This site on a NAC domain-containing protein from Solanum poses a mixed chemical problem. Aromatic and aliphatic side chains lie among charged groups, spread over helices and loops, so a binder has to cover greasy surface without stranding polar atoms.

Target sequence: MEKRFTPPSDCELAMRLVKFVTGKQNAGFIGLADVYDKVPCELIRENSMKTHYFFTELKKKKTREKEYSNRFNRVTKSGGIWIQQDTGKPILDEDEKLIIGYKRSLKFKHDDPSLNGKWMMKEYYLAESLLRQLKYKETKDFVISAIKKNPKSVIKGNTVSADAVEYKRFIDSVLQYETQEPGMENQENLG

The starting design, a 65-residue minibinder with three helices: MSEEERIKKQKELNSLAEQQEWLIAMAREAAGGSADLAELLKDPDFKKQLFALIKKAQKVFKELQ

Folding the sequences together gives this model.
């Protein structure tokens, strides 16, 4: 059967987070970054079309507040903030029997109109019952932050968006690569 | 073409671009994490899947003209 390379499912992401918190995660497509201390353009190429994944730590608010309130500080450098848009949706295991984690949506807000609303995030976190089964003793709140460009930021009208222009350039470069020897093209800047 | 049809074609391009970037990311992971595109293209399954996506994208770009 032909190998198919596809984006990760919610369940796969939750299981990779399990491997991360138990010290068993190997190298992969999920990077390490302090997502909540950076502006998204520092994390993600402006013209990238895909979702980018990061292991990161949620930062608790400094006040001694219980976990039922807005307990996390998602303020970024230069005055940005990630604003939660919904409540966490359950993620089931592969047998669809047990809740292993949750997924919530956030949008990036900023006073600068060129940054405001341009980025979306899914935040993946493990179920408390699963963390107890794993005997996770750390007090750190690790999550997977899945960040992508907000598709609603596409400019309306008769013009093709800037992301589409860059995608076409990538396509053209790959097609030229097939017809040329590898050393004749700058392959370090694909995409 | 209608505005609705243009929006549909642009969404299709975004989906194809995302699939392509994921194909590369997953192929790099399978190859140990640092392979460049030239190395990935040596895998015939990867090459076949990449060019299939490229052909689809070329068609959509033509339809948008």
């Amino acid at each position: 059967m032909e190998k198919r390379f596809t984006p990760p499912s919610d369940c796969e992401l939750a299981m990779r987070l399990v491997k991360f918190v138990t010290g068993k995660q190997n190298a992969g497509f999920i990077g390490l970054a302090d997502v909540y201390d950076k502006v998204p353009c520092e994390l993600i190429r402006e013209n990238s079309m895909k979702t980018h994944y990061f292991f990161t730590e949620l930062k608790k608010k400094k006040t001694r507040e219980k976990e039922y309130s807005n307990r996390f500080n998602r303020v970024t450098k230069s005055g940005g903030i990630w604003i939660q848009q919904d409540t966490g949706k359950p993620i089931l295991d592969e047998d669809e029997k047990l809740i292993i984690g949750y997924k919530r949506s956030l949008k990036f807000k900023h006073d600068d109109p060129s940054l405001n609303g341009k980025w979306m995030m899914k935040e993946y976190y493990l179920a408390e019952s699963l963390l107890r089964q794993l005997k996770y003793k750390e007090t750190k709140d690790f999550v997977i932050s899945a960040i992508k460009k907000n598709p609603k930021s596409v400019i309306k009208g008769n013009t093709v968006s800037a992301d589409a222009v860059e995608y076409k350039r990538f396509i053209d470069s790959v097609l030229q690569y097939e017809t040329q020897e590898p050393g004749m093209e700058n392959q370090e800047n694909l995409g | 073409m209608s505005e609705e049809e243009r929006i549909k074609k642009q969404k299709e391009l975004n989906s194809l671009a995302e699939q392509q970037e994921w194909l590369i990311a997953m192929a790099r992971e399978a190859a140990g994490g640092s392979a460049d595109l030239a190395e990935l293209l040596k895998d015939p399954d990867f090459k076949k899947q990449l060019f299939a996506l490229i052909k689809k994208a070329q068609k959509v770009f033509k339809e948008l003209q």

Nothing here is measured: the structures are models, and each gain or loss in binding reflects a computed assessment of the mutant's interface. Every mutant is built on the current lead, initially the starting design, and compared with it. All changes are to the binder.

## Mutant 1

Does binding survive Q10->N + D45->F + F46->L + Q49->E intact?

Prediction: No, it weakens sharply, and no reliable pose emerges.

In the lead, binder Q10 only grazes the target. On helix 3, binder F46 and Q49 rest against target F5, Q49 hydrogen-bonds to the backbone of target K3, and D45 lies near the like-charged target E2. Removing that repulsion could help, but shrinking F46 and placing a new acid at 49 may cost more.

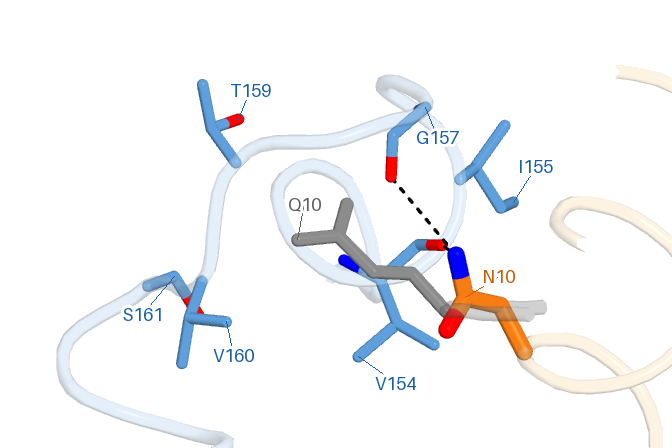
Binder Q10->N near target I155, T159 and V160, with the old side chain gray, the new one orange and target residues blue. Each close-up shows one of several predicted models, with close polar atoms joined by dashes; the discussion ignores those that don't recur across predictions.

## Mutant 2

Judge the E21->D + Q49->Y mutant: does binding to the target drop?

Prediction: Yes, steeply, leaving the binder's position uncertain.

Binder E21, on helix 1, hydrogen-bonds to target S48 and the backbone of target M49 and K50. Aspartate keeps the charge but is one carbon shorter and may not reach. Tyrosine at 49 could also crowd target F5.

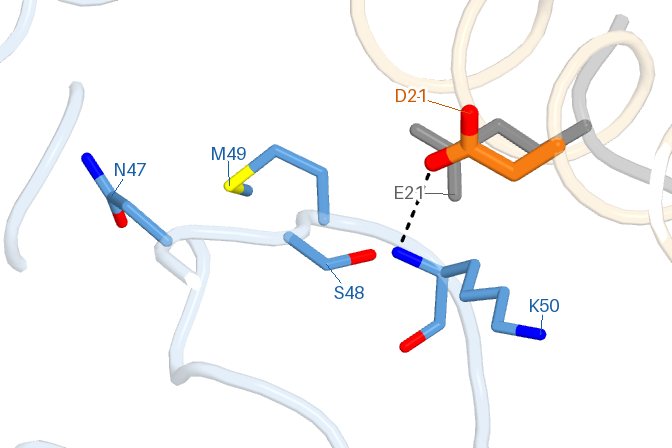
Binder E21->D beside target S48, M49 and K50.

## Mutant 3

Sort L13->Q + L23->F into one of three bins: stronger binder, weaker binder, or no change.

Prediction: Much weaker binder, with no dependable pose.

Both leucines are on helix 1. L13 brushes target A164 and Y167, while L23 lies against target F5. Two aromatic rings can pair well, but a rigid phenylalanine may not fit where leucine does. The polar glutamine could also contribute.

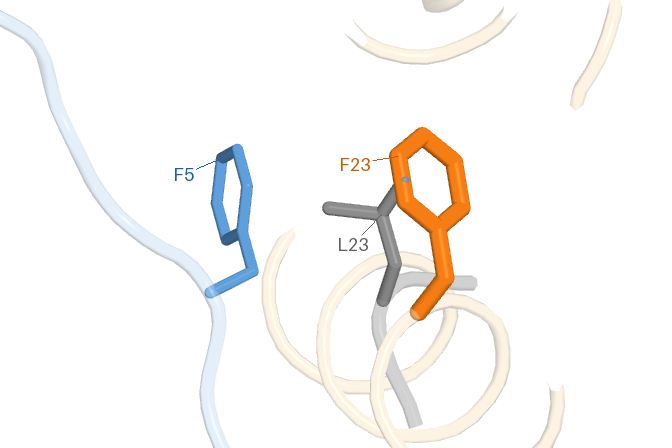
Binder L23->F near target F5, with the mutant laid onto the lead's pose.

## Mutant 4

Does binding hold up under E21->T + F51->K?

Prediction: No, it falls a long way, and the binder cannot be placed reliably.

Threonine lacks the reach and charge that binder E21 offers the target's S48–K50 loop. On helix 3, F51 covers target V174, L175 and E178. Lysine might pair with the glutamate, but it is a poor match for the other two.

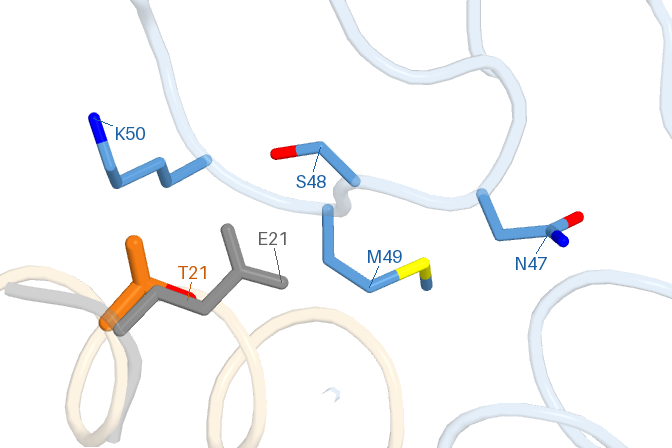
Binder E21->T by target S48, M49 and K50, overlaid on the lead's pose.

## Mutant 5

Judge Q20->I + A30->W + F46->I + Q49->G: does binding drop?

Prediction: Yes, severely, with no trustworthy pose.

Binder Q20 lies against target Y167 and F170. The other three changes surround target F5: tryptophan adds great bulk where A30 scarcely touches, while F46 loses its ring and Q49 its whole side chain. That remodelling probably spoils the fit.

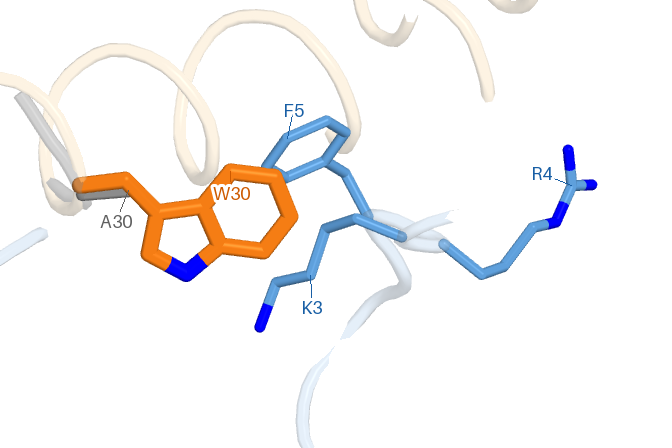
Binder A30->W near target K3, R4 and F5, overlaid on the lead's pose.

## Mutant 6

Is A17->H + Q58->K a stronger binder, a weaker binder, or no different?

Prediction: Stronger binder. It becomes the current lead.

On helix 1, H17 keeps alanine's contacts with target M49 and Y167, offers them a ring, and adds a backbone hydrogen bond with Y167. On helix 3, K58 settles against target I171 and L175, which glutamine only skimmed. Lysine's long carbon stem may suit that greasy edge, though either change could supply the gain.

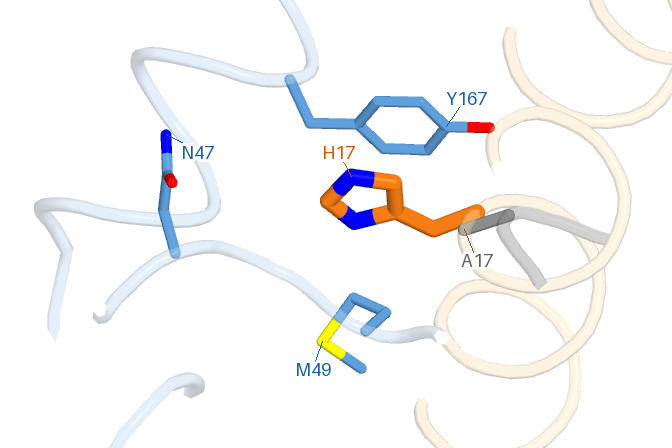
Binder A17->H with target N47, M49 and Y167.

## Mutant 7

Does binding survive N14->M + M26->V + D43->E + F51->W intact?

Prediction: No, it weakens.

Binder M14 adds target I155 to its contact with M49, and W51 trades target Y177 for E188 and L190. However, V26 keeps target F5 while losing T6 and F29, and E43, in a binder loop, forfeits aspartate's salt bridge with target K3. The losses may outweigh the added surface.

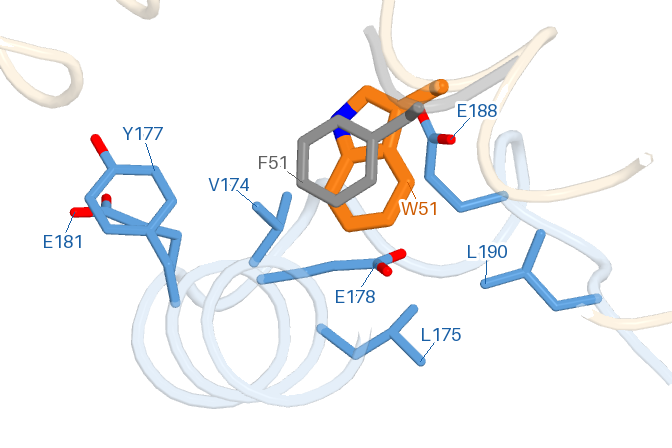
Binder F51->W among target V174, L175, Y177, E178, E188 and L190.

## Mutant 8

Judge E18->G + L37->G + Q49->K + F61->E: does binding drop?

Prediction: Yes, heavily, and no pose is convincing.

Glycines remove binder E18's contacts with target M49, K50 and K148, and L37's with target F170, and may loosen helices 1 and 2. Binder Q49 has little contact in this lead, but replacing F61 puts a charge where a ring meets target A164, K168 and I171.

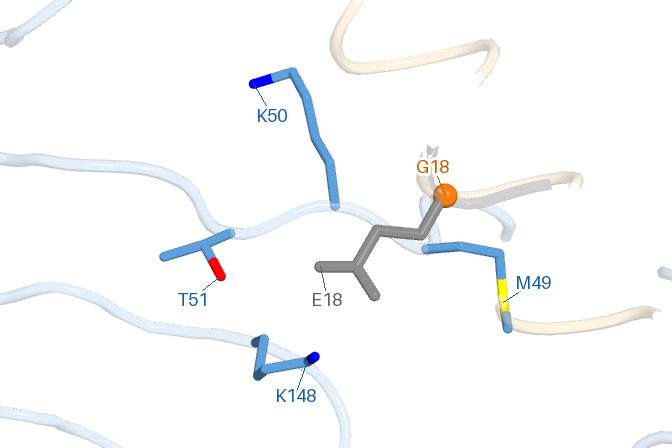
Binder E18->G near target M49, K50 and K148, overlaid on the lead's pose.

## Mutant 9

Which bin takes Q20->T + A25->D: stronger binder, weaker binder, or no change?

Prediction: Stronger binder, and both changes are carried forward.

Binder T20 keeps glutamine's contact with target F170 and also touches and hydrogen-bonds to target Y167, a bond that the isoleucine tried earlier could not make with its side chain. Further along helix 1, alanine merely touches target K50, whereas D25 forms salt bridges with target R45 and K50. Both plausibly help.

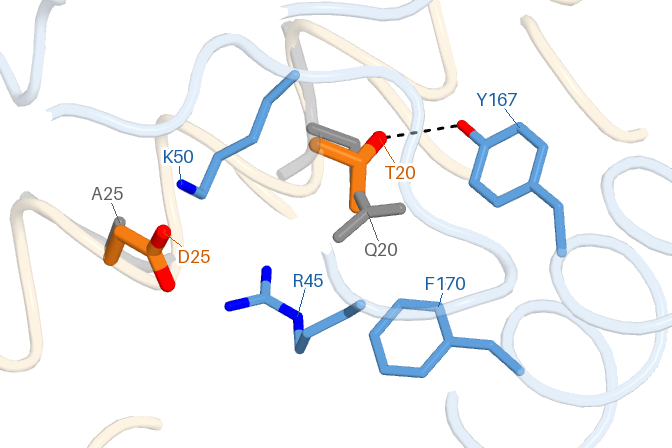
Binder Q20->T + A25->D with target R45, K50, Y167 and F170.

## Mutant 10

Does binding come through L16->I + L23->Y intact?

Prediction: No, it weakens greatly, and the pose is unresolved.

Binder L16 has a backbone hydrogen bond with target Y167, which isoleucine's branching could disturb by straining the helix. Tyrosine at 23 again puts a ring beside target F5, adding to the suspicion that space there is limited.

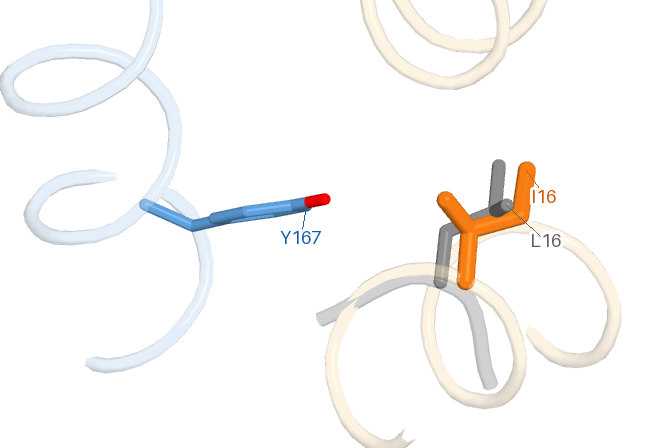
Binder L16->I near target Y167, overlaid on the lead's pose.

## Mutant 11

Judge N14->I + E18->A: does binding drop?

Prediction: No, it climbs sharply. This is the new lead.

Binder N14 touches only target M49, while I14 also reaches the hydrophobic target P151, V154 and I155. A18 gives up the salt bridge with target K148 but stays against M49 and K50 and, unlike glycine, favors a helix. Covering the greasy patch probably helps, although the changes are not tested separately. The earlier methionine at 14 reaches less of it.

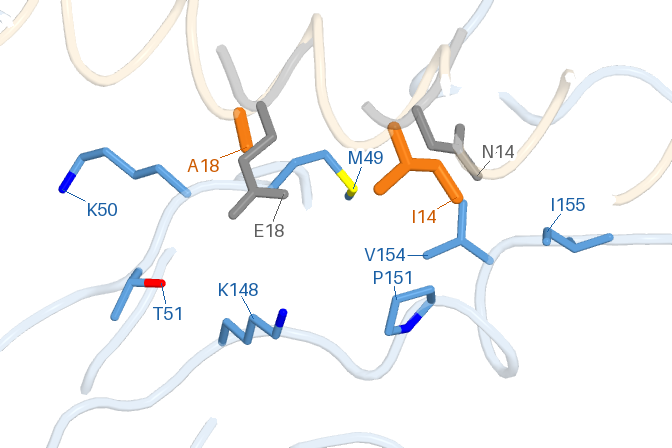
Binder N14->I + E18->A with target M49, K50, K148, P151, V154 and I155.

## Mutant 12

Sort A27->I + L37->P: stronger binder, weaker binder, or no change?

Prediction: Much weaker binder.

Binder A27 sits against target F5, but the larger I27 meets target K3 instead. P37 loses leucine's contact with target F170 and may distort helix 2. Binder W22 also loses its hydrogen bond to the backbone of target F5, suggesting that the target's N-terminal segment is displaced.

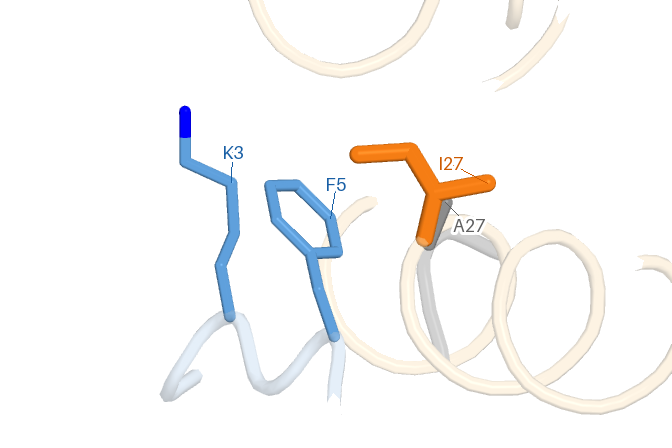
Binder A27->I beside target K3 and F5.

## Mutant 13

Does binding survive E21->S + L23->F intact?

Prediction: No, it falls steeply.

Binder S21 still touches target K50 but loses the glutamate's hydrogen bonds to the S48–K50 loop and its salt bridge with target R45. Binder F23 keeps target F5 and adds K3, so lost polar bonding is the more visible explanation.

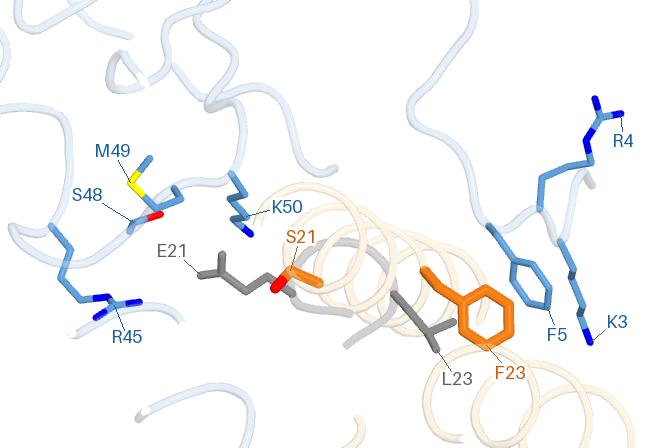
Binder E21->S + L23->F with target K3, F5, R45, S48, M49 and K50.

## Mutant 14

Judge E21->R + I24->V: does binding drop?

Prediction: Yes, by a wide margin, and the pose shifts.

With its charge reversed, binder R21 leaves target R45 and K50 and pairs with target D163. The shorter V24 only grazes target F170, and binder I14 loses target M49. A new salt bridge apparently cannot make up for the original arrangement.

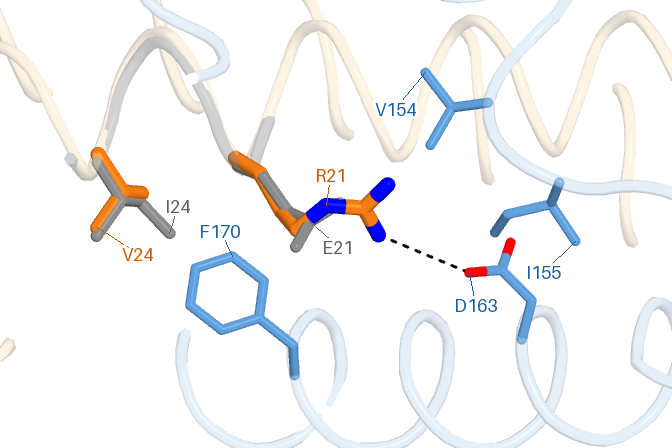
Binder E21->R + I24->V with target V154, I155, D163 and F170, the old binder laid onto the new pose.

## Mutant 15

Is L23->F + E29->P + I54->V + F61->R stronger, weaker, or unchanged as a binder?

Prediction: Far weaker, with no credible pose.

A ring returns to binder position 23, and proline may kink helix 1 where E29 meets target G28. On helix 3, valine trims I54's cover of target I171, V174 and L175, while arginine replaces the F61 ring beside target Y167 and the positive K168. No single cause can be picked out.

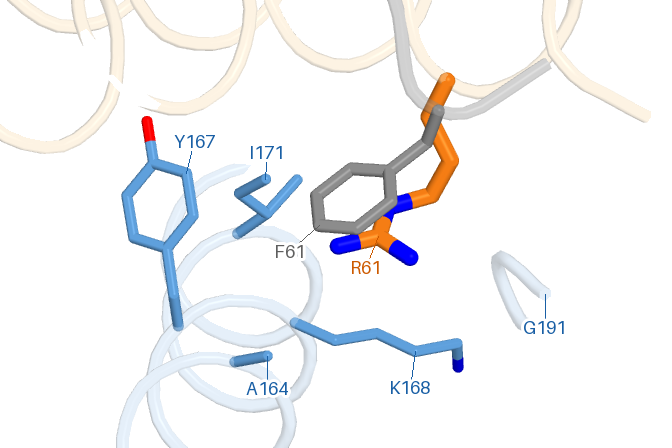
Binder F61->R near target A164, Y167, K168 and I171.

## Mutant 16

Does binding withstand E21->F + D43->M?

Prediction: No, it weakens.

Binder F21 lies against target N47, K50 and F170 but cannot make the glutamate's polar bonds. M43 exchanges a salt bridge with target R4 for contact with F5. The new hydrophobic contacts may explain why this loss is milder than in other mutants at 21.

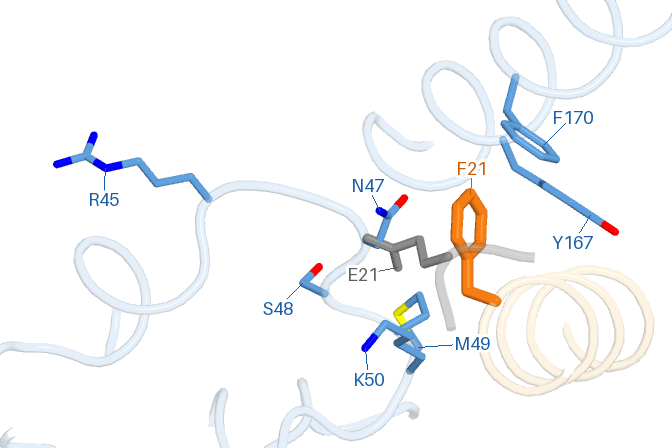
Binder E21->F among target R45, N47, S48, K50 and F170.

## Mutant 17

Judge E29->R + L50->M + I54->A + A57->S: does binding drop?

Prediction: No, it climbs, and this mutant takes the lead.

Binder R29 hydrogen-bonds to the backbone of target G28, which glutamate only touches. On helix 3, M50 extends from target F170 to V174, and S57 adds a hydrogen bond to target Y167 and contact with I171. Despite its size, A54 retains target I171, V174 and L175, so trimming I54 need not be harmful. The gain belongs to the combination.

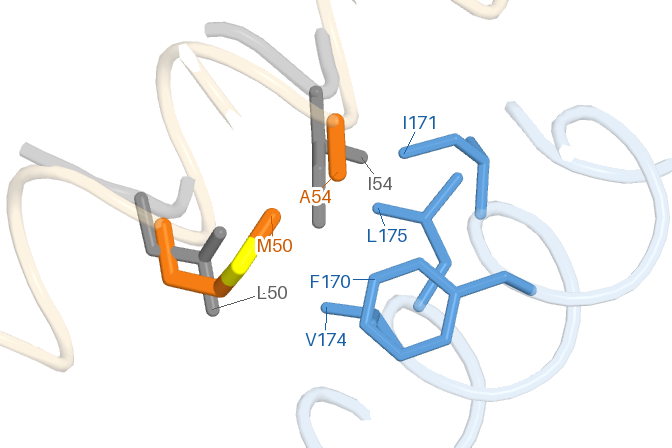
Binder I54->A + L50->M against target F170, I171, V174 and L175.

## What the target wants

The best design combines mutants 6, 9, 11 and 17. It has a confidently modelled interface and is predicted to bind far better than the start.

Final sequence: MSEEERIKKQKELISLHAQTEWLIDMARRAAGGSADLAELLKDPDFKKQMFALAKKSKKVFKELQ

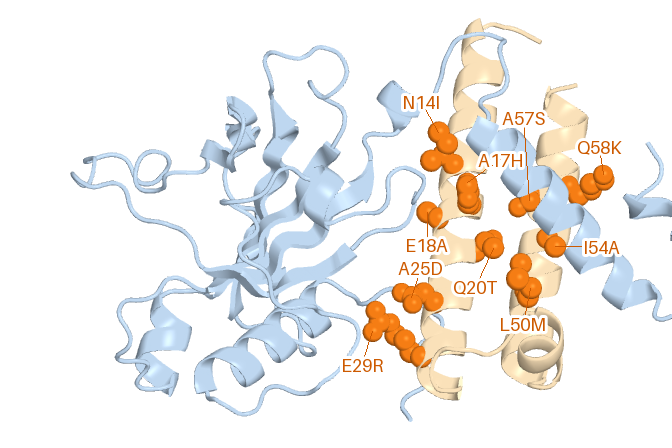
The final complex, with the target pale blue, the binder pale orange and side chains that differ from the start as orange spheres.

Along the target helix from Y167 to E178, the predictions favor mostly hydrophobic cover from binder I24, L37, M50, F51, A54 and F61, with H17 and the small hydroxyl side chains T20 and S57 meeting target Y167. Target P151, V154 and I155 suit a branched hydrophobe at binder 14.

The target's S48–K50 loop favors acids: glutamate at binder 21 for its reach and hydrogen bonds, and aspartate at 25 for K50. Around the target's N-terminal segment, the predictions favor keeping binder L23, A27, F46 and Q49 against F5, and W22 against P7, P8, F29 and Y53.

Because the changes come in groups, the cautions are inferences. The predictions disfavor replacing binder E21, putting rings at 23, adding bulk at 27 or 30, placing charges at 51 or 61, and introducing glycine or proline into the helices.